# Fitting a nanobody to 7-methyl-GTP pyrophosphatase

The surface covered by this nanobody is a patch of helices, β-strands and loops on 7-methyl-GTP pyrophosphatase, an enzyme from Gammaproteobacteria. All structures here are computed, as is every judgment of whether a change strengthens, weakens or preserves binding; nothing is measured.

Target sequence: MTTDTPRIILASSSVYRKELLSRIISNFDAISPDVDETPFPDEEPIEHVARLAESKALAVAINQPKAIVIGSDQICVLDGQILGKPGSKDKAIEQLTACSGKSVYFYTSLCIIDSSQQPLEPSEITVVTTKVQFRELYVSEIERYIEREQPLDCAGSFKCEGLGIALFEAIESKDPTALIGLPLISVAKSLRRLGITII

Starting nanobody: QVQLVESGGGLVQAGGTLKLSCAASGSTSNIYAMAWYRQAPGKQRELVASIHTNGDTNYADSVKGRFTISKDNAENTLYLRMNSLKPEDTAVYYCKAIEDDDEEYYFYWGQGTQVTVSS

Co-folded model of the target and the binder:
Amino acid sequence: MTTDTPRIILASSSVYRKELLSRIISNFDAISPDVDETPFPDEEPIEHVARLAESKALAVAINQPKAIVIGSDQICVLDGQILGKPGSKDKAIEQLTACSGKSVYFYTSLCIIDSSQQPLEPSEITVVTTKVQFRELYVSEIERYIEREQPLDCAGSFKCEGLGIALFEAIESKDPTALIGLPLISVAKSLRRLGITII
Amino acid sequence: QVQLVESGGGLVQAGGTLKLSCAASGSTSNIYAMAWYRQAPGKQRELVASIHTNGDTNYADSVKGRFTISKDNAENTLYLRMNSLKPEDTAVYYCKAIEDDDEEYYFYWGQGTQVTVSS
Repeated sequence: MTTDTPRIILASSSVYRKELLSRIISNFDAISPDVDETPFPDEEPIEHVARLAESKALAVAINQPKAIVIGSDQICVLDGQILGKPGSKDKAIEQLTACSGKSVYFYTSLCIIDSSQQPLEPSEITVVTTKVQFRELYVSEIERYIEREQPLDCAGSFKCEGLGIALFEAIESKDPTALIGLPLISVAKSLRRLGITII
Repeated sequence: QVQLVESGGGLVQAGGTLKLSCAASGSTSNIYAMAWYRQAPGKQRELVASIHTNGDTNYADSVKGRFTISKDNAENTLYLRMNSLKPEDTAVYYCKAIEDDDEEYYFYWGQGTQVTVSS
């Protein structure tokens, strides 16, 4: 009987996801996947984000035997449309103007692959929803927010962990870590199902 | 947990017909959508057709008018009727289910069934 702790690999280079996982797992490797993130034709947002989590986990698992590989992805959706990173100030103003007075949905996916099993297939694929309700925003507020926070590398042009909280009426979530980048409640649940003790 | 088992694949000549089945079992009460995907050798998995609990269907452009998706809710079985089959329809066909548990979504895949269309 072996009691060896399985090797855990985060299939991500994200600083946020590494920090999040470290809250519950003291020892893991992080390996950056290289996957095409282009949506398929007619792909729904929750299907897209789930597929990317799987693609990222598989891209790492195929070369990493006897490991538990964790993949994740996150998208920001307004009115059924995926919002990307703005990349410029003008695009960030456009995005936040569109969010004003509306609810924006973050979908954060989780895929877990146990690469000691063959064929390689997910033991878990889930998507966690976070609803961010924006207050009505003046253009002058949007411009000042962007100047202060510089959220040009953030999907939807805001950061909930920073000044972005001042833009909201409410955040509705079953798992507040999902919005940051990795749904830790779901990770912990999946690891327990695999026989891995967190506490 | 939901388990999906595909059947009905096989070898057929171009212009022929096949009907695929996907039996869903386990805790199926919260399935809000099911779909057929396919993957040809060396290609990415692509959506073929989907059906939602409200009856809405969607089809890839390449199969519109030739393929029909349907679901028997009493048997929890998803079907794909494939008419006017072409060699480019050759692929492994996968069944997928999406469970919606209060906006927490769970995704399930079957093992796939091979469809081969000879010219």

Numbering is sequential along each chain, with no antibody scheme, and residues belong to the nanobody unless assigned to the target. Each variant is compared with the parent, the best design so far, and its substitutions carry forward only if it replaces that parent.

## Y105N and Y106N

In CDR3, Tyr105 rests on target Ile46 and Val127, pairing backbones with the latter, while Tyr106 lies against target Thr126. Do two asparagines hurt or help binding?

They hurt badly in the prediction, and no reliable pose emerges. Small polar amides probably cannot cover the surface that the two rings do.

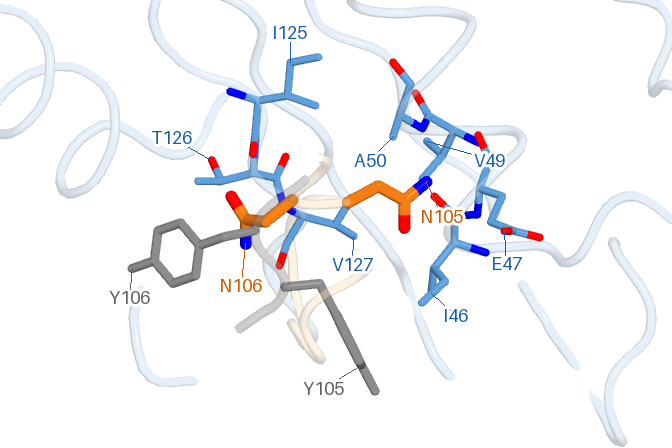
Y105N and Y106N laid onto the parent's pose near target Ile46, Thr126 and Val127, with old side chains gray, new ones orange and target residues blue. In every panel, a dashed line is a polar contact in that particular model; some don't hold up in repeat predictions, and the text doesn't count them.

## H52Y and E103Q

His52 in CDR2 has no stable contact, and Glu103 in CDR3 hydrogen-bonds through its backbone to target Thr129. Is this variant a better binder than the parent?

Yes, it is predicted to bind better and becomes the parent. Tyr52 reaches target Glu44 and hydrogen-bonds to target Glu47. Gln103 adds backbone pairing with target Thr129 and bonds to the backbone of target Lys174, which loses its salt bridge with Asp102. Either set of new contacts could explain the gain.

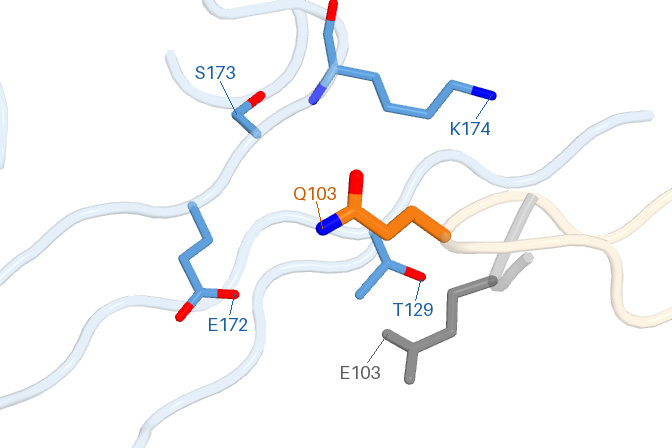
E103Q beside target Thr129 and Lys174.

## Y52N and F107N

Tyr52 contacts target Glu44 and Glu47. Phe107 in CDR3 nestles among target Glu47, Ala50, Ile125 and Val127, pairing backbones with Ile125. Where does the variant land relative to the parent?

Far below it in predicted binding, with no dependable pose. Asparagine seems ill suited to the largely nonpolar site of Phe107, though losing Tyr52 may also count.

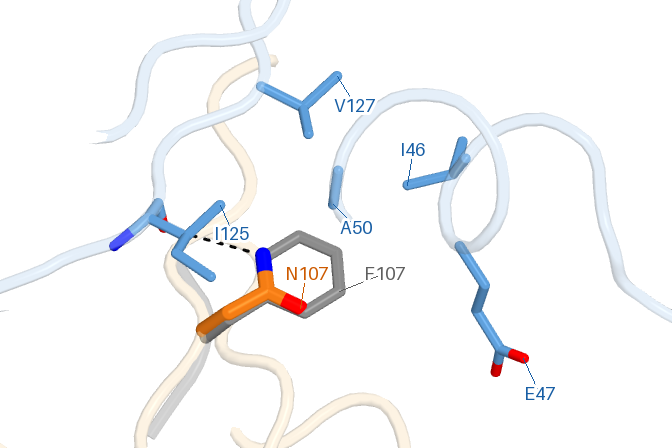
F107N among target Ile46, Glu47, Ala50, Ile125 and Val127.

## K96I and D102E

In this parent's CDR3, Lys96 only grazes target Glu47, and Asp102 only grazes target Lys174. Do these substitutions hurt or help?

Neither: predicted binding is about equal, and the parent stays. Ile96 makes no lasting contact and Glu102 remains marginal, so little seems to be given up. New contacts elsewhere, including a salt bridge from framework Arg45 to target Glu54, bring no net gain.

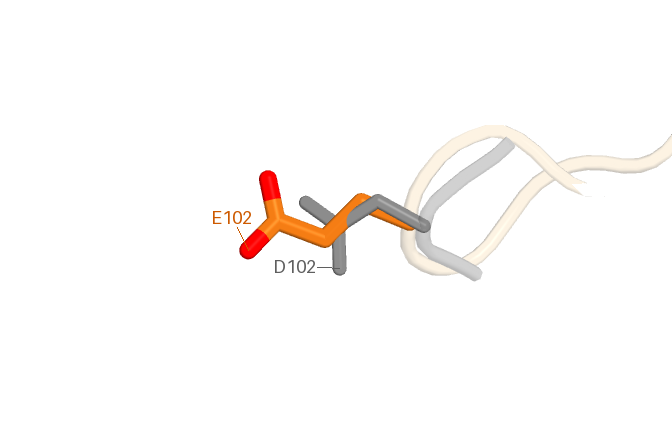
D102E, with no target residue close enough to be drawn.

## A33K and E104I

Ala33 in CDR1 has no settled contact, while Glu104 in CDR3 forms a salt bridge with target Lys174. Suppose the variant is claimed to bind better: do you agree?

The prediction agrees, making this the new parent. Lys33 forms salt bridges with target Glu44 and Glu47, and Lys96 regains its bridge to the latter. Ile104 and Asp102 lie against target Lys174, while Gln103 lets go of it. Matching positive charge to the acidic pair is a plausible reason, though Ile104 may contribute.

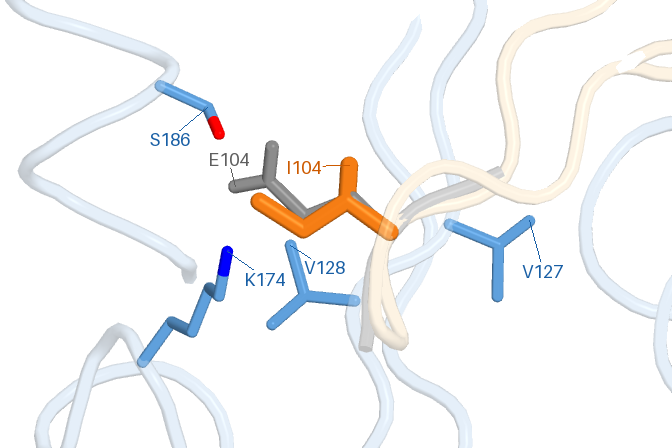
E104I near target Val128 and Lys174.

## T57K, E99L and Q103G

Thr57 in CDR2 and Glu99 in CDR3 make no consistent contact, and Gln103 holds target Thr129 through its backbone. Where does this variant fall against the parent?

Above it in predicted binding, so all three substitutions carry forward. Gly103 keeps the backbone bonds, Lys57 and Leu99 stay unengaged, and Tyr32 settles against target Glu44. The contacts explain little, although a more positive net charge might suit the acidic patch.

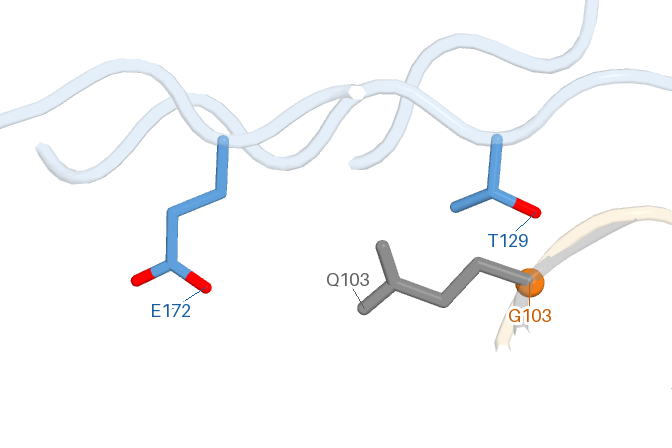
Q103G near target Thr129 and Glu172.

## Y32F, G103A and Y105G

Tyr32 in CDR1 hydrogen-bonds to target Glu44 and rests on it and target Ile46. Gly103 bonds to target Thr129, and Tyr105 covers target Ile46 and Val127. Does the trio hurt or help?

It hurts predicted binding greatly. Ala103 and Gly105 keep their backbone bonds, but the packing at 105 vanishes, Phe32 loses steady contact, and Lys33 and Lys96 each lose a salt bridge. Backbone pairing apparently cannot make up for lost side-chain contacts.

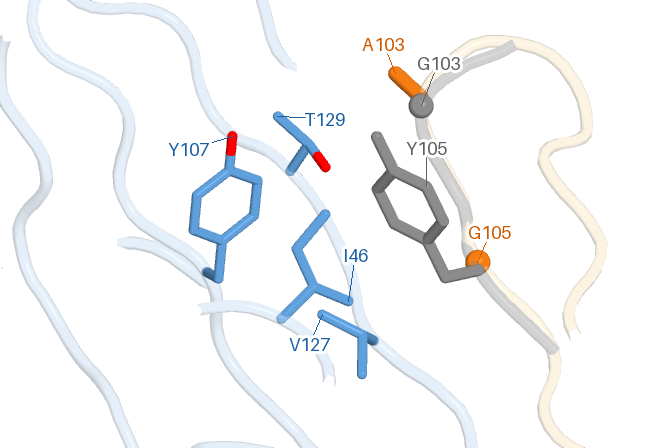
Y105G and G103A near target Ile46, Val127 and Thr129.

## T53G and F107L

Thr53 in CDR2 has no regular partner, whereas Phe107 touches target Ile46, Glu47, Ala50, Ile125 and Val127. Would you agree that this variant beats the parent?

The prediction disagrees: they are about equal, and the parent is retained. Gly53 stays unengaged. Leu107 keeps the backbone pairing and its packing against target Glu47, Ala50 and Ile125, while Tyr106 and Tyr108 pick up target Glu124. A sizeable aliphatic side chain therefore seems adequate here.

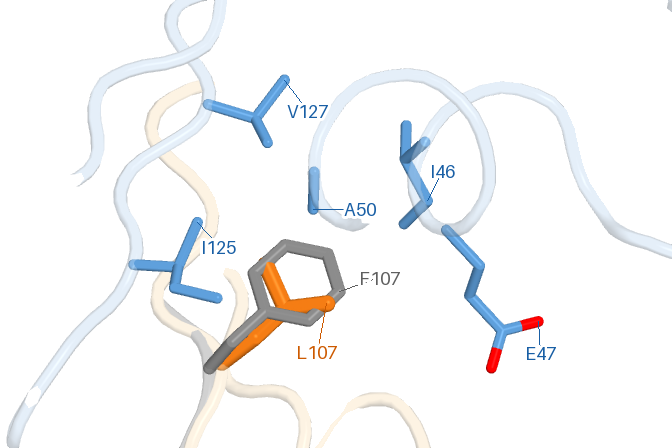
F107L among target Ile46, Glu47, Ala50, Ile125 and Val127.

## Y32K and Y105H

Tyr32 contacts target Glu44 and Ile46, and Tyr105 spans target Ile46 and Val127. Where does the variant stand beside the parent?

Below it in predicted binding. His105 keeps the old contacts and adds a hydrogen bond to target Thr129, but Lys32 merely brushes target Ile46 and forms no salt bridge. Position 32 seems to need more than a complementary charge, though the more polar histidine may share the cost.

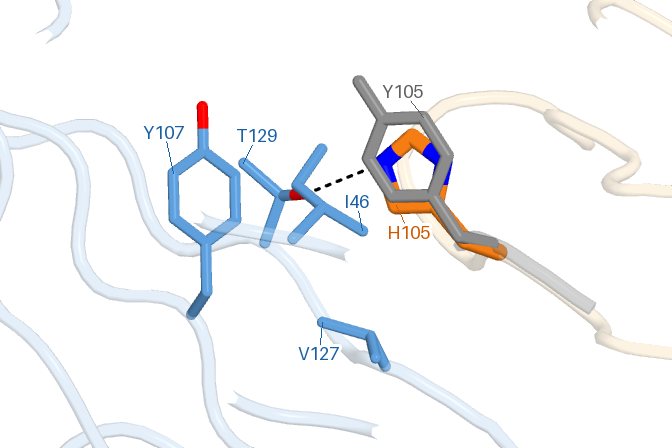
Y105H near target Ile46, Val127 and Thr129.

## K33R and F107Y

Lys33 bridges target Glu44 and Glu47, and Phe107 sits between the target's helix and strand. Do these conservative substitutions hurt or help?

They are predicted to hurt severely. Arg33 bridges only target Glu47, and Tyr32 no longer leans on target Glu44. Tyr107 hydrogen-bonds to the backbone of target Ile46 but stops packing against that residue and target Glu47. Both larger side chains may fit poorly, and their effects cannot be separated.

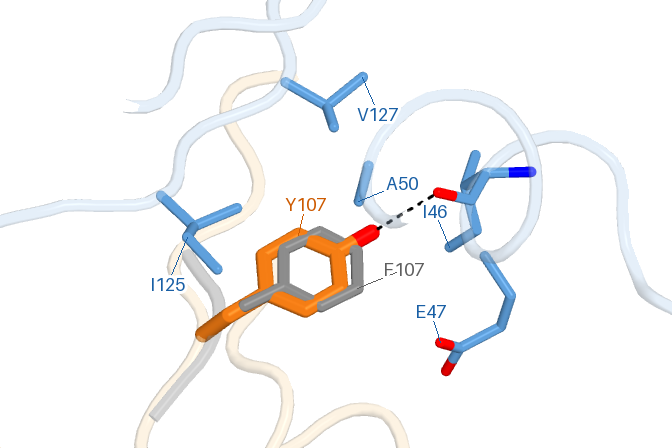
F107Y among target Ile46, Glu47, Ala50, Ile125 and Val127.

## I98V and D102Y

Ile98 in CDR3 presses against target Glu47, and Asp102 now both packs against target Lys174 and forms a salt bridge with it. Is it fair to call this variant the better binder?

No, it is predicted to bind worse. Val98 only skims target Ile46 and Glu47, Tyr102 hardly reaches target Lys174, and Tyr32 loses its packing with target Glu44. Shorter reach at 98 and lost charge at 102 are both plausible costs.

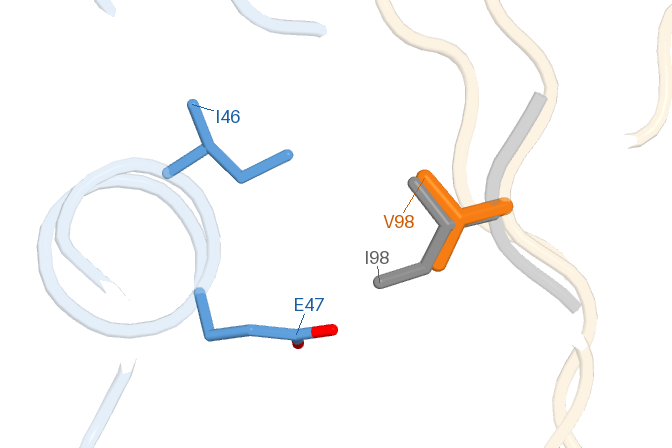
I98V beside target Ile46 and Glu47.

## K33R, K96Y and D101P

Lys33 and Lys96 both form salt bridges with target Glu47, and Lys33 also with target Glu44. Asp101 in CDR3 grazes target Lys174. Where does this variant land?

Far below the parent in predicted binding. Arg33 again bridges only target Glu47, Tyr96 scarcely touches it, and Pro101 has no stable contact. Weaker charge pairing is a likely cause, and proline may also constrain the loop. The earlier K96I variant came out even, but its parent had no bridge at 96 to lose.

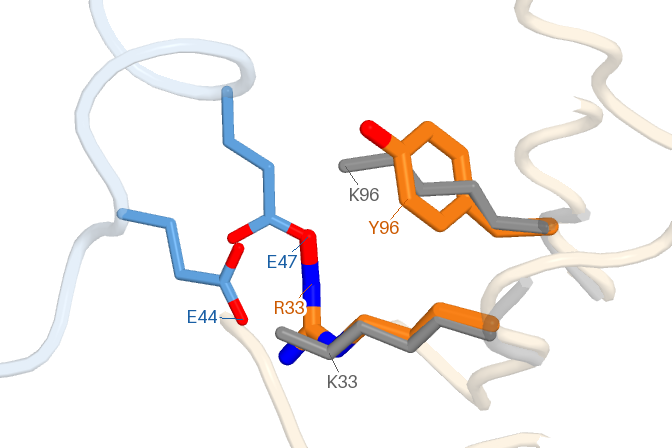
K33R and K96Y facing target Glu44 and Glu47.

## Y32L, Y52N and D102Y

Tyr32 and Tyr52 each pack against target Glu44 and hydrogen-bond to it, while Asp102 pairs with target Lys174. Does replacing all three hurt or help?

It hurts predicted binding. Leu32 and Tyr102 make only glancing contact, Asn52 has no steady partner, and Lys33 loses its bridge to target Glu44. The tyrosines may support a network around that glutamate, though the lost charge at 102 could matter too.

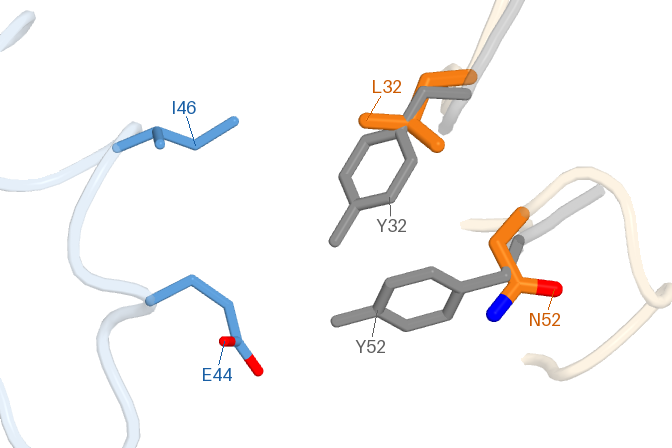
Y32L and Y52N near target Glu44 and Ile46.

## Y52H and Y105N

Tyr52 holds target Glu44, and Tyr105 rests on target Ile46 and Val127. Would you back a claim that this variant outdoes the parent?

The prediction does not; it binds worse. Asn105 retains target Ile46 and the backbone pairing but stops packing against target Val127. His52 disengages, and Tyr32 and Lys33 also lose target Glu44. Both smaller side chains probably leave the interface less well filled.

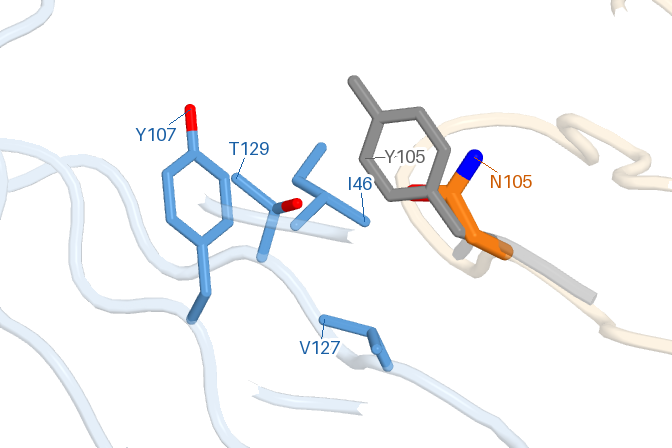
Y105N near target Ile46, Val127 and Thr129.

## K33H and I104F

Lys33 pairs with target Glu44 and Glu47, and Ile104 lies along target Lys174. Where does the variant rank against the parent?

Far below it in predicted binding. Phe104 adds contact with target Val128, but His33 only brushes target Glu47, and Tyr32 and Tyr52 lose their hydrogen bonds to target Glu44. Histidine, shorter and mostly uncharged, is the likelier cause, although it is not tested alone.

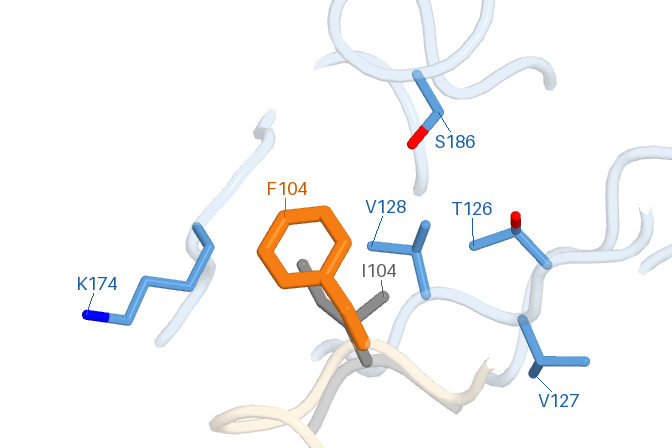
I104F near target Val128 and Lys174.

## D101L and F107G

Asp101 has only slight contact with target Lys174, while Phe107 fills the space around target Ala50 and Ile125. Does this pair hurt or help?

It hurts predicted binding sharply. Leu101 remains peripheral, and Gly107 keeps only the backbone pairing with target Ile125. Tyr32 and Lys96 also lose their bonds to the target's glutamates. Emptying the nonpolar site at 107 is the probable reason.

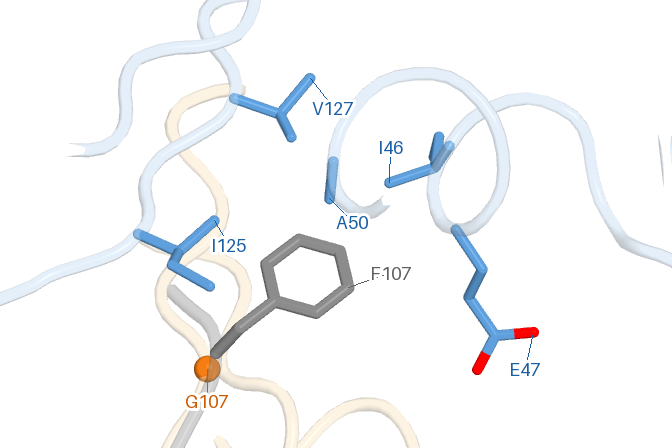
F107G among target Ile46, Glu47, Ala50, Ile125 and Val127.

## I98M and Y105G

Ile98 leans on target Glu47, and Tyr105 covers target Ile46 and Val127. Is this variant a better binder than the parent?

No, it is predicted to bind far worse. Met98 preserves its contact, but Gly105 offers only backbone pairing, and Tyr32 and Tyr52 lose their packing with target Glu44. New contacts with target Glu121 and Glu124 do not compensate. Both variants containing Y105G fall heavily, which suggests that the ring matters.

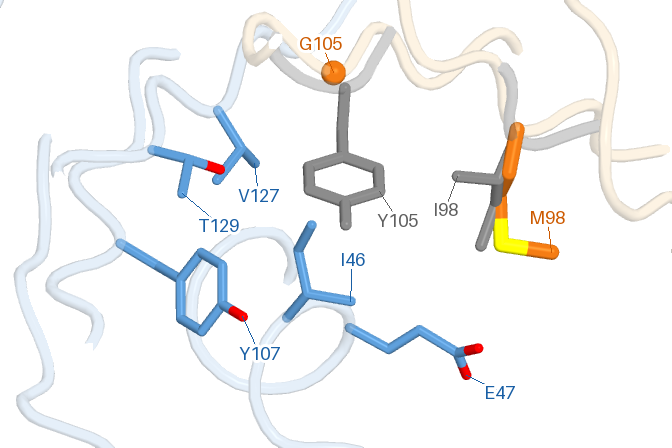
Y105G and I98M near target Ile46, Glu47 and Val127.

## What this target wants

The best design carries A33K, H52Y, T57K, E99L, E103G and E104I. It has a confidently modelled interface and is predicted to bind far better than the starting nanobody.

Its sequence: QVQLVESGGGLVQAGGTLKLSCAASGSTSNIYKMAWYRQAPGKQRELVASIYTNGDKNYADSVKGRFTISKDNAENTLYLRMNSLKPEDTAVYYCKAILDDDGIYYFYWGQGTQVTVSS

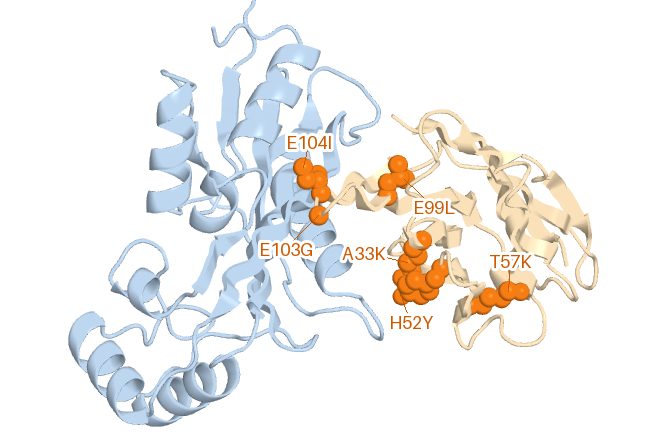
The final complex, with the target pale blue, the nanobody pale orange and side chains that differ from the start as orange spheres.

The predictions favor a CDR3 whose backbone pairs with the target's strand, with positions 103, 105 and 107 meeting target Thr129, Val127 and Ile125. Glycine suffices at 103, but 105 does best with tyrosine over target Ile46 and Val127, and 107 with a large nonpolar side chain, phenylalanine or leucine. Tyr106 covers target Thr126.

Around target Glu44 and Glu47, they favor lysines at 33 and 96, tyrosines at 32 and 52 that both pack and hydrogen-bond, and isoleucine at 98. Aspartate at 102 and isoleucine at 104 suit target Lys174.

Since substitutions always come in groups, individual roles remain inferences. With that caution, the predictions argue against glycine or asparagine at 105 and 107, tyrosine at 102 or 107, arginine or histidine at 33, and giving up the tyrosines around target Glu44.